Biochemist: The target is a type II toxin-antitoxin system PemK/MazF family toxin from Actinomycetota.

Target sequence: MSFDEGRASDAVPVAGADVQVTYRPERDGDPDPGEVVWTWVPYEDDPDQGKDRPVVVIGVTGPDLVVVPMSSRDHDGRRDEDEWVEVGSGPWDRDGRVSYADADRLLRVAPDVVRREGAVLDRDAFDRVVAGVRRRHPEVR

Starting antibody Fv, numbered sequentially along each chain: VH: QVQLVQSGAEVKKPGSSVKVSCKASGGIFRNDIYSWVRQAPGQGLEWMGSIFLIIGKLNYAQKFQGRVTITADESTSTAYMELSSLRSEDTAVYYCARVGPPPRFHWGQGTLVTVSS VL: DIQMTQSPSSVSASVGDRVTITCRASQGIEDSLNWYQQKPGKAPKLLIYAADSLESGVPSRFSGSGSGTDFTLTISSLQPEDFATYYCQQDYRGYTFGQGTKVEIK

Predicted complex (target, then binder):
């Protein structure tokens, strides 16, 4: 068997109407909504390229996770403030830098392509992300 | 602890191919990216390409597109790099590196490939 | 591919000197920039990741700065073990390296 046979695809956009938002982080073996996990995030302008990034799981769509990518605020100094939601700092950034969720990028990804480090957003940070997602994607219930 | 052990040195003739192996131990093999980087004698580091096993993505540096093939075998936790149509300027030490989250290179010991007629 | 250009190509310096190495990317790479140290006959060693984050076990005399296209590695007080070649490397698209900067004893 070569690589790629029987593997899940990378993260792809998901329609907000298909998203089931929930907050249920658990200390089991499965990734759950409310967790921060790592996955490959394709670049919007070149989806054949991308980078491993921390993402927050905000819900599910069928068997898949719905995630929003995260970044530190100061990468290039230019951001649409309505797009980026402050989530604070946590174990996903060893330097303790403040992170922001990209509320415009609503992605679905299979659970087996994410990597967990046990990080969870508190309820207040999670609610801020979801509020931002709902502003940018009004169809998300 | 993650360790990478590469196959031994090789001497090849121009026009032939070489396939270098990189066996990983520790960690979960499919979770990481495996990259290949070479260094000719007295020269700098040159990224050749990478494979991200979990999603099956291959990314080759433009210079090597068409000559390099990167593969992996999950049953043996081994990544491979094959370089074809060898020339004398392909004489170099070839490194594999494991790129885990966050994306940092953890290097193998290197494999010397000498191309001489 | 993203091209990485280091400057200078070599530095002749004494123990205790402050050494500064710059790296420029051909396009914006955010903070996706790493610095490696390499000594003869050895694999490269990570010093700095994400432009300014110090790798575990690396002395605090090493520091990194920059974002976008312009990045700097600084060694605040050069030590005998710091004579080596230093490479920047982007991990934004692929993993291309700068051509290297050799730091050698004066």
């Amino acid at each position: 068997m070569s690589f790629d046979e029987g593997r899940a695809s990378d993260a792809v956009p998901v329609a907000g109407a298909d998203v089931q938002v929930t907050y249920r982080p658990e200390r089991d073996g499965d990734p759950d909504p409310g967790e921060v996990v790592w996955t490959w995030v394709p670049y919007e302008d070149d989806p054949d390229q991308g980078k491993d990034r921390p993402v927050v799981v905000i819900g599910v769509t069928g068997p898949d996770l719905v995630v929003v990518p995260m970044s530190s605020r100061d990468h290039d100094g230019r951001r649409d403030e309505d797009e980026w939601v402050e989530v604070g700092s946590g174990p996903w950034d060893r330097d303790g830098r403040v992170s922001y969720a990209d509320a415009d990028r609503l992605l679905r990804v299979a659970p087996d392509v994410v990597r967990r480090e046990g990080a969870v957003l508190d309820r207040d940070a999670f609610d801020r992300v979801v509020a931002g997602v709902r502003r940018r994607h009004p169809e998300v219930r | 602890q993650v360790q990478l052990v590469q196959s031994g040195a090789e001497v090849k003739k121009p026009g032939s191919s070489v396939k270098v192996s990189c066996k990983a131990s520790g960690g979960i093999f499919r979770n990481d990216i495996y990259s290949w980087v070479r260094q000719a004698p007295g020269q700098g580091l040159e990224w050749m390409g990478s494979i991200f096993l979990i999603i099956g993505k291959l990314n080759y540096a433009q210079k090597f597109q068409g000559r390099v093939t990167i593969t992996a075998d999950e049953s043996t936790s081994t990544a491979y790099m094959e370089l074809s149509s060898l020339r004398s300027e392909d004489t170099a030490v070839y490194y594999c590196a494991r790129v885990g989250p966050p994306p940092r290179f953890h290097w193998g010991q290197g494999t010397l490939v000498t191309v001489s007629s | 591919d993203i091209q990485m250009t280091q400057s200078p190509s070599s530095v002749s310096a004494s123990v205790g000197d402050r050494v500064t190495i710059t790296c420029r990317a051909s396009q914006g790479i955010e903070d996706s920039l790493n610095w490696y140290q390499q000594k003869p006959g050895k694999a490269p060693k990570l010093l700095i990741y994400a432009a300014d984050s110090l790798e575990s076990g690396v002395p605090s005399r090493f520091s990194g700065s920059g974002s976008g296209t312009d990045f700097t590695l600084t060694i605040s007080s050069l030590q005998p073990e710091d004579f080596a070649t230093y490479y920047c490397q982007q991990d934004y698209r692929g993993y291309t390296f700068g051509q290297g900067t050799k730091v050698e004893i004066k």

Structural biologist: Every structure and binding outcome here comes from computation rather than experiment.

Biochemist: Light-chain Y49 grazes target R94 and D95, and light-chain D91 forms a salt bridge with target K51. How would affinity compare with Y49F/D91S?

Structural biologist: Predicted affinity is far lower, so the parent sequence stays. No reliable pose emerges to show whether the lost hydroxyl or the lost charge matters.

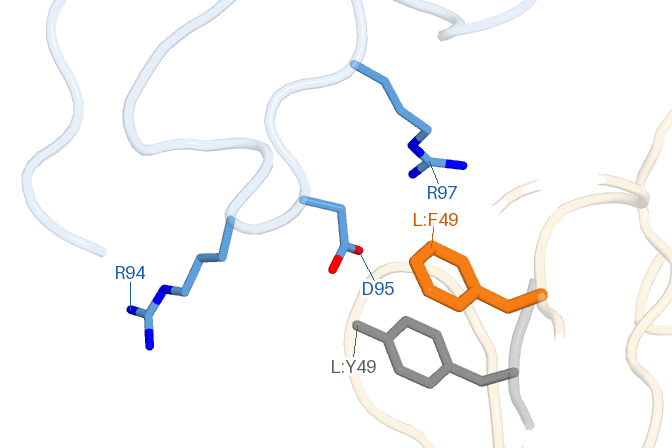
Light-chain Y49F near target R94, D95 and R97, with the old side chain gray, the new one orange and target residues blue. Each close-up shows one of several predicted models, with close polar atoms joined by dashes; the text follows the consensus of the predictions, so the two can differ.

Biochemist: Light-chain S32 hydrogen-bonds to target K51, while light-chain Y92 rests on target Y43 and makes a backbone hydrogen bond to it. Is binding worse or better with light-chain S32T/Y49F/Y92S?

Structural biologist: Worse, the predictions say. The pose is uncertain, though removing the ring beside target Y43 is a plausible cost.

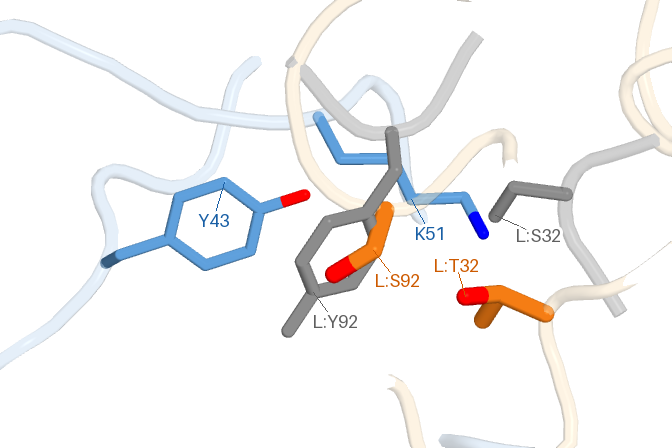
Light-chain Y92S and S32T with target Y43 and K51.

Biochemist: Heavy-chain N31 lies against target R115, and light-chain E30 pairs with target R53. Should I expect heavy-chain N31L with light-chain E30L to boost binding?

Structural biologist: No, expect a steep decline. There is no trustworthy pose, but leucines may be poor partners for these arginines.

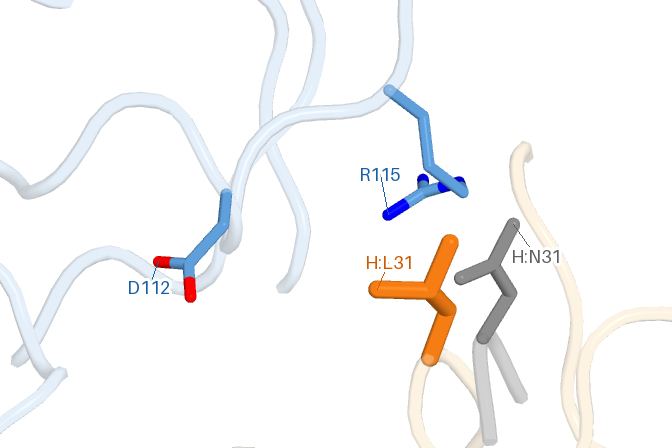
Heavy-chain N31L with target D112 and R115.

Biochemist: Light-chain S53 hydrogen-bonds to target D95, and light-chain S56 brushes target R94. How would S53T/S56N compare?

Structural biologist: Predicted affinity is roughly unchanged, and the parent sequence stays. The threonine touches target D95 and hydrogen-bonds to R97, while the asparagine finds no lasting partner. One small hydroxyl side chain seems much like another here.

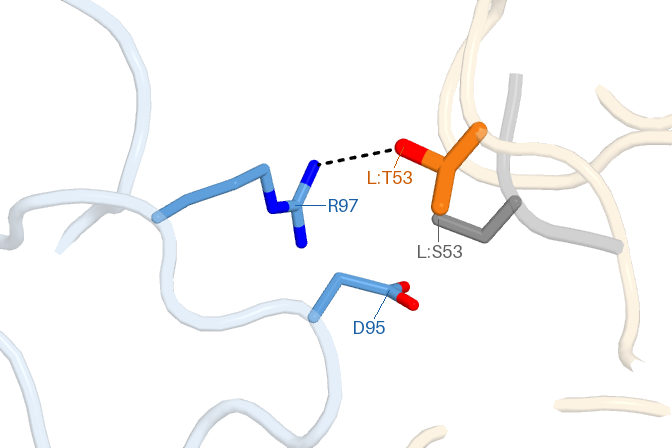
Light-chain S53T with target D95 and R97.

Biochemist: Light-chain D91 pairs with target K51, and light-chain R93 lies on target Y43 while bridging to D45 and D46. Is binding worse or better with D91E/R93K?

Structural biologist: Better, by prediction, and this becomes the parent sequence. The lysine keeps the bridge to target D46 and fits against Y43, D46 and Q49. The glutamate only skims target Y43, so the original bridge to K51 appears dispensable. The flexible lysine's fit may help, but neither mutation is isolated.

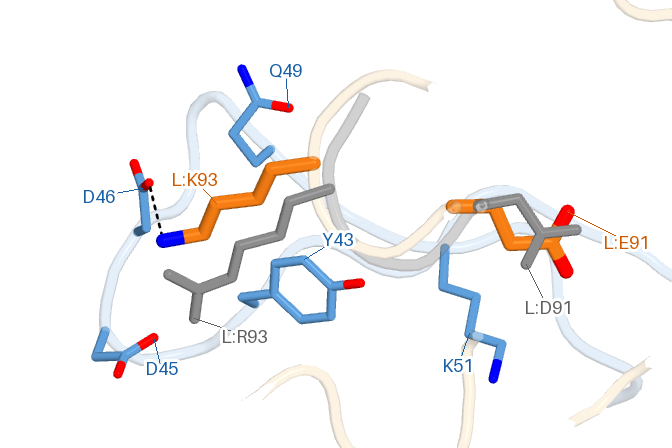
Light-chain R93K and D91E with target Y43, D45, D46, Q49 and K51.

Biochemist: Heavy-chain N31 touches target R115, light-chain S53 now hydrogen-bonds to target D95 and R97, and light-chain Y92 sits on target Y43. Should heavy-chain N31D with light-chain S53Y/Y92F boost binding?

Structural biologist: Yes, a large boost is predicted, and all three enter the parent sequence. Light-chain Y53 spreads across target D93, D95 and R97 and hydrogen-bonds to S72 and D93. Heavy-chain D31 adds a backbone hydrogen bond with target R115, and light-chain F92 preserves the contacts with target Y43. Elsewhere, heavy-chain R104 gains a salt bridge to target E117. Tyrosine's reach across this polar loop probably contributes, though the credit cannot be divided.

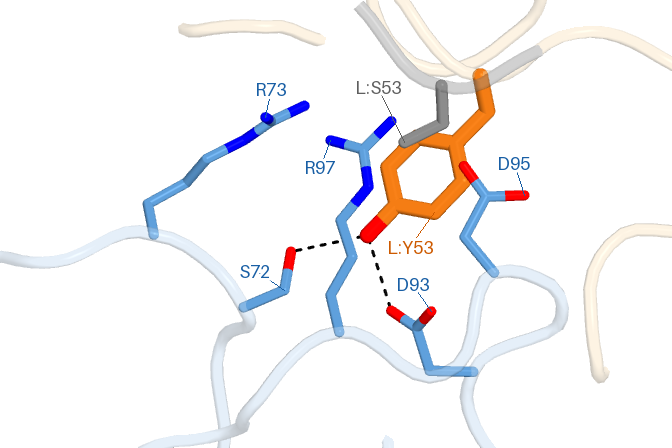
Light-chain S53Y with target S72, R73, D93, D95 and R97.

Biochemist: Heavy-chain K57 pairs with target D10, and heavy-chain P102 nestles against target W38 and E117. How would heavy-chain K57R/P102L compare, with light-chain Y53S giving up that tyrosine?

Structural biologist: Predicted affinity is far lower. The arginine trades target D10 for W40 and the D48 backbone, the leucine shifts to target R94, and the serine bonds only to target D95 and R97. The bridge to target E117 also goes. Losing proline's rigidity and tyrosine's coverage could both hurt.

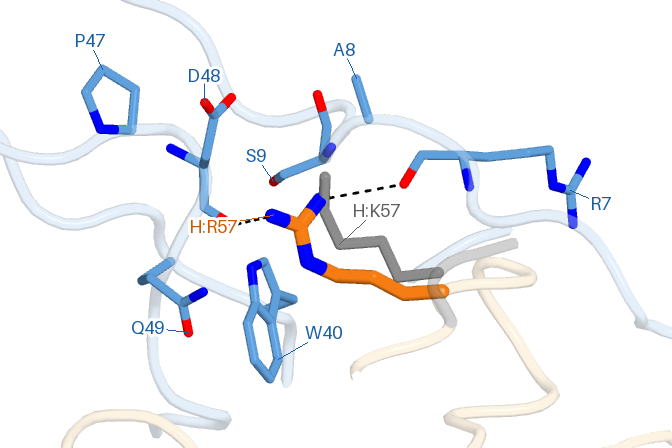
Heavy-chain K57R with target R7, A8, W40, D48 and Q49.

Biochemist: Heavy-chain L53 grazes target F3 and R7, and heavy-chain G56 grazes target F3. Is binding worse or better with L53I/G56K?

Structural biologist: Worse, in the model. Neither new residue holds a contact, and heavy-chain prolines 101 to 103 lose some packing on target R115, E117 and W38. Perhaps replacing glycine reshapes CDR-H2 and shifts the fit.

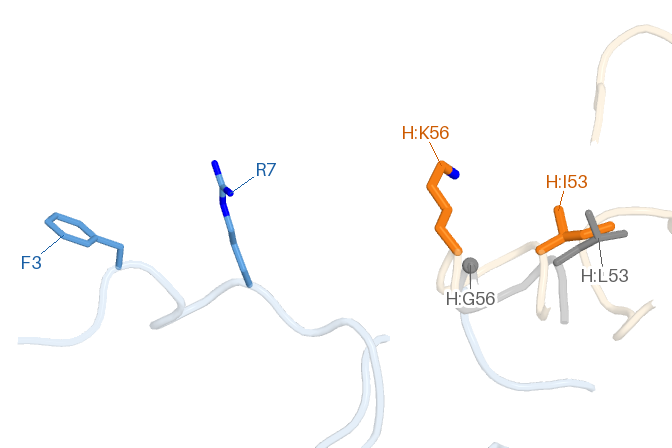
Heavy-chain G56K and L53I with target F3 and R7.

Biochemist: Heavy-chain F52 lies against target W40 and R115, and heavy-chain P101 against target W38 and R115. Should F52W/P101F boost binding?

Structural biologist: No, expect a sharp decline. The tryptophan touches target W40 and D52, and the phenylalanine reaches target W38, R115 and E117. But heavy-chain P102 loses its packing and heavy-chain R104 its salt bridge, suggesting that the larger rings displace their neighbors.

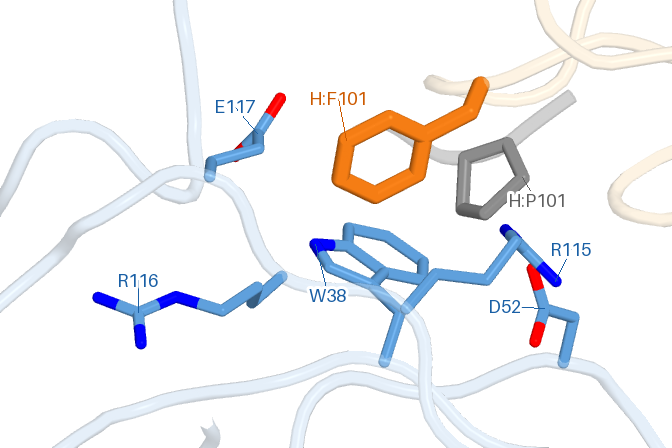
Heavy-chain P101F with target W38, D52, R115, R116 and E117.

Biochemist: Heavy-chain I33 skims target W40 and D52, heavy-chain L53 skims target F3 and R7, and light-chain D31 bridges to target K51 and R73. How would heavy-chain I33S/L53R with light-chain D31P compare?

Structural biologist: Predicted affinity is far lower, with no dependable pose. Proline cannot supply those salt bridges, and the new arginine might repel target R7, but both are guesses.

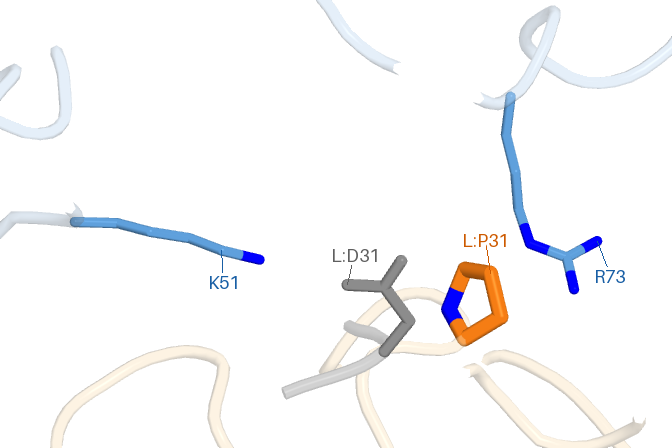
Light-chain D31P with target K51 and R73.

Biochemist: Heavy-chain I33 is at the edge of target W40, heavy-chain K57 pairs with target D10, and light-chain Y49 brushes target R94. Is binding worse or better with heavy-chain I33H/K57Y and light-chain Y49D?

Structural biologist: The prediction is worse. Both new rings meet target W40, and the tyrosine hydrogen-bonds to target Q49 and the D48 backbone. The aspartate pairs with target R97 but sits near the like-charged D95. These contacts apparently fail to repay lost bridges to target D10, E117 and K51.

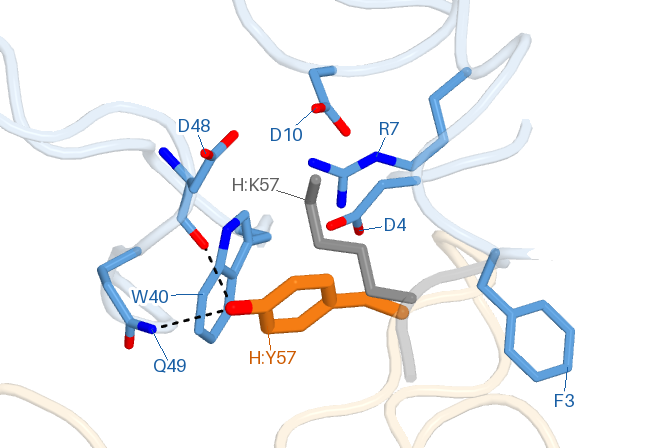
Heavy-chain K57Y with target F3, D10, W40, D48 and Q49.

Biochemist: Heavy-chain L53 and light-chain Y49 make only glancing contacts, and light-chain S56 has no steady partner. Should heavy-chain L53F with light-chain Y49W/S56I boost binding?

Structural biologist: No, expect a decline. The phenylalanine meets target F3 and both light-chain replacements lean on target R94, but heavy-chain R104 loses target E117. That bridge may be worth more than extra packing at the rim.

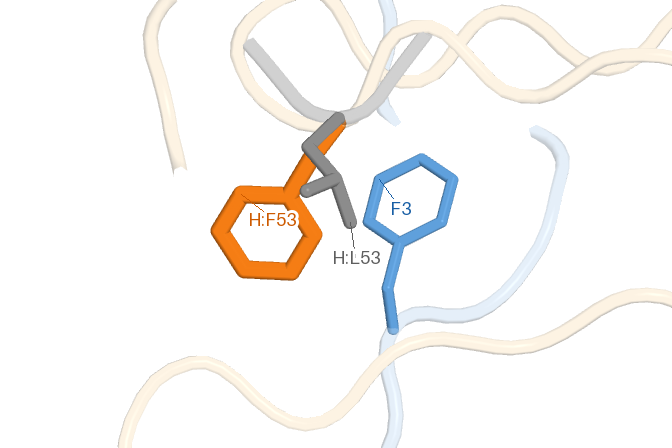
Heavy-chain L53F with target F3.

Biochemist: Heavy-chain R30 grazes target D112, light-chain D31 pairs with target K51 and R73, and light-chain F92 rests on target Y43. How would heavy-chain R30I with light-chain D31T/F92L compare?

Structural biologist: Predicted affinity is far lower, and the pose is unresolved. Losing the light chain's acid and aromatic ring could explain it, though neither loss is isolated.

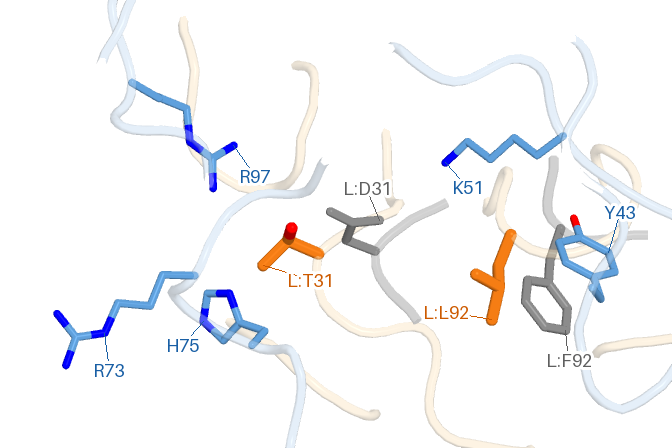
Light-chain F92L and D31T with target Y43, K51, R73, H75 and R97.

Biochemist: Heavy-chain F52 covers target W40 and R115, heavy-chain L53 brushes target F3 and R7, and heavy-chain P102 meets target W38 and E117. Is binding worse or better with F52N/L53Y/P102N?

Structural biologist: Much worse, by prediction. The tyrosine settles on target F3, but the asparagines scarcely reach target W40 and W38, and nearby packing loosens. Small polar side chains probably cover these tryptophans poorly.

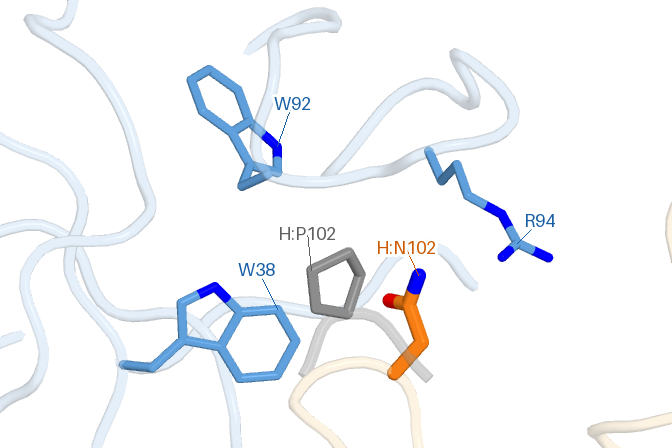
Heavy-chain P102N with target W38, W92 and R94, the old binder overlaid on the new pose.

Biochemist: Light-chain D31 bridges to target K51 and R73, and light-chain F92 lies on target Y43. Should D31E/F92Y boost binding?

Structural biologist: No, expect essentially no change, so the parent sequence stays. The glutamate keeps only the bridge to target R73 but also packs against it, and the tyrosine retains the contacts with target Y43. Preserving an acid and an aromatic ring seems sufficient.

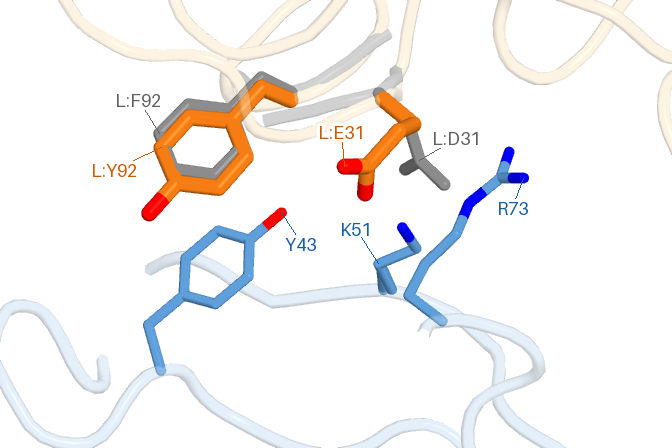
Light-chain D31E and F92Y with target Y43, K51 and R73.

Biochemist: Which design is best overall?

Structural biologist: The one carrying heavy-chain N31D and light-chain S53Y/D91E/Y92F/R93K. It is predicted to bind far better than the start, with a confidently modelled interface.

Final sequence: VH: QVQLVQSGAEVKKPGSSVKVSCKASGGIFRDDIYSWVRQAPGQGLEWMGSIFLIIGKLNYAQKFQGRVTITADESTSTAYMELSSLRSEDTAVYYCARVGPPPRFHWGQGTLVTVSS VL: DIQMTQSPSSVSASVGDRVTITCRASQGIEDSLNWYQQKPGKAPKLLIYAADYLESGVPSRFSGSGSGTDFTLTISSLQPEDFATYYCQQEFKGYTFGQGTKVEIK

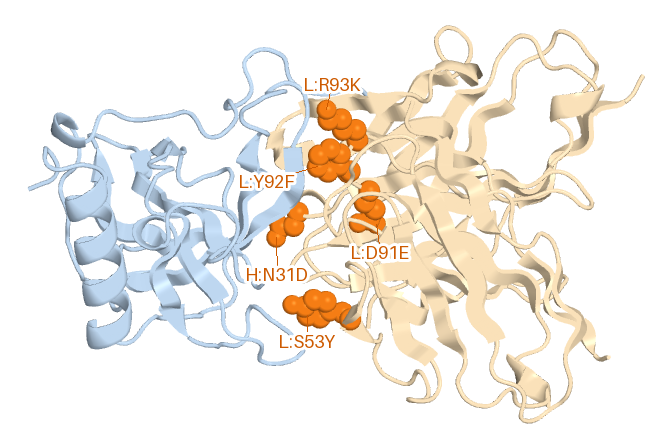
The final complex, with the target pale blue, the binder pale orange and side chains differing from the start as orange spheres.

Biochemist: What does this target want from a binder?

Structural biologist: On the heavy chain, the predictions favor compact nonpolar packing: F52 and I55 on target W40, and prolines 101 to 103 on target W38. Around these, heavy-chain D31 meets target R115, heavy-chain K57 pairs with target D10, and heavy-chain R104 with target E117.

On the light chain, they favor an acid at 31 facing target K51 and R73, tyrosine at 53 across target D93, D95 and R97, an aromatic ring at 92 on target Y43, and lysine at 93 beside target D46.

They disfavor replacing the CDR-H3 prolines, enlarging or shrinking heavy-chain F52, stripping the light-chain 31 acid or 92 ring, and adding bulk at the rim at the expense of salt bridges. Because the mutations come in groups, each preference remains an inference.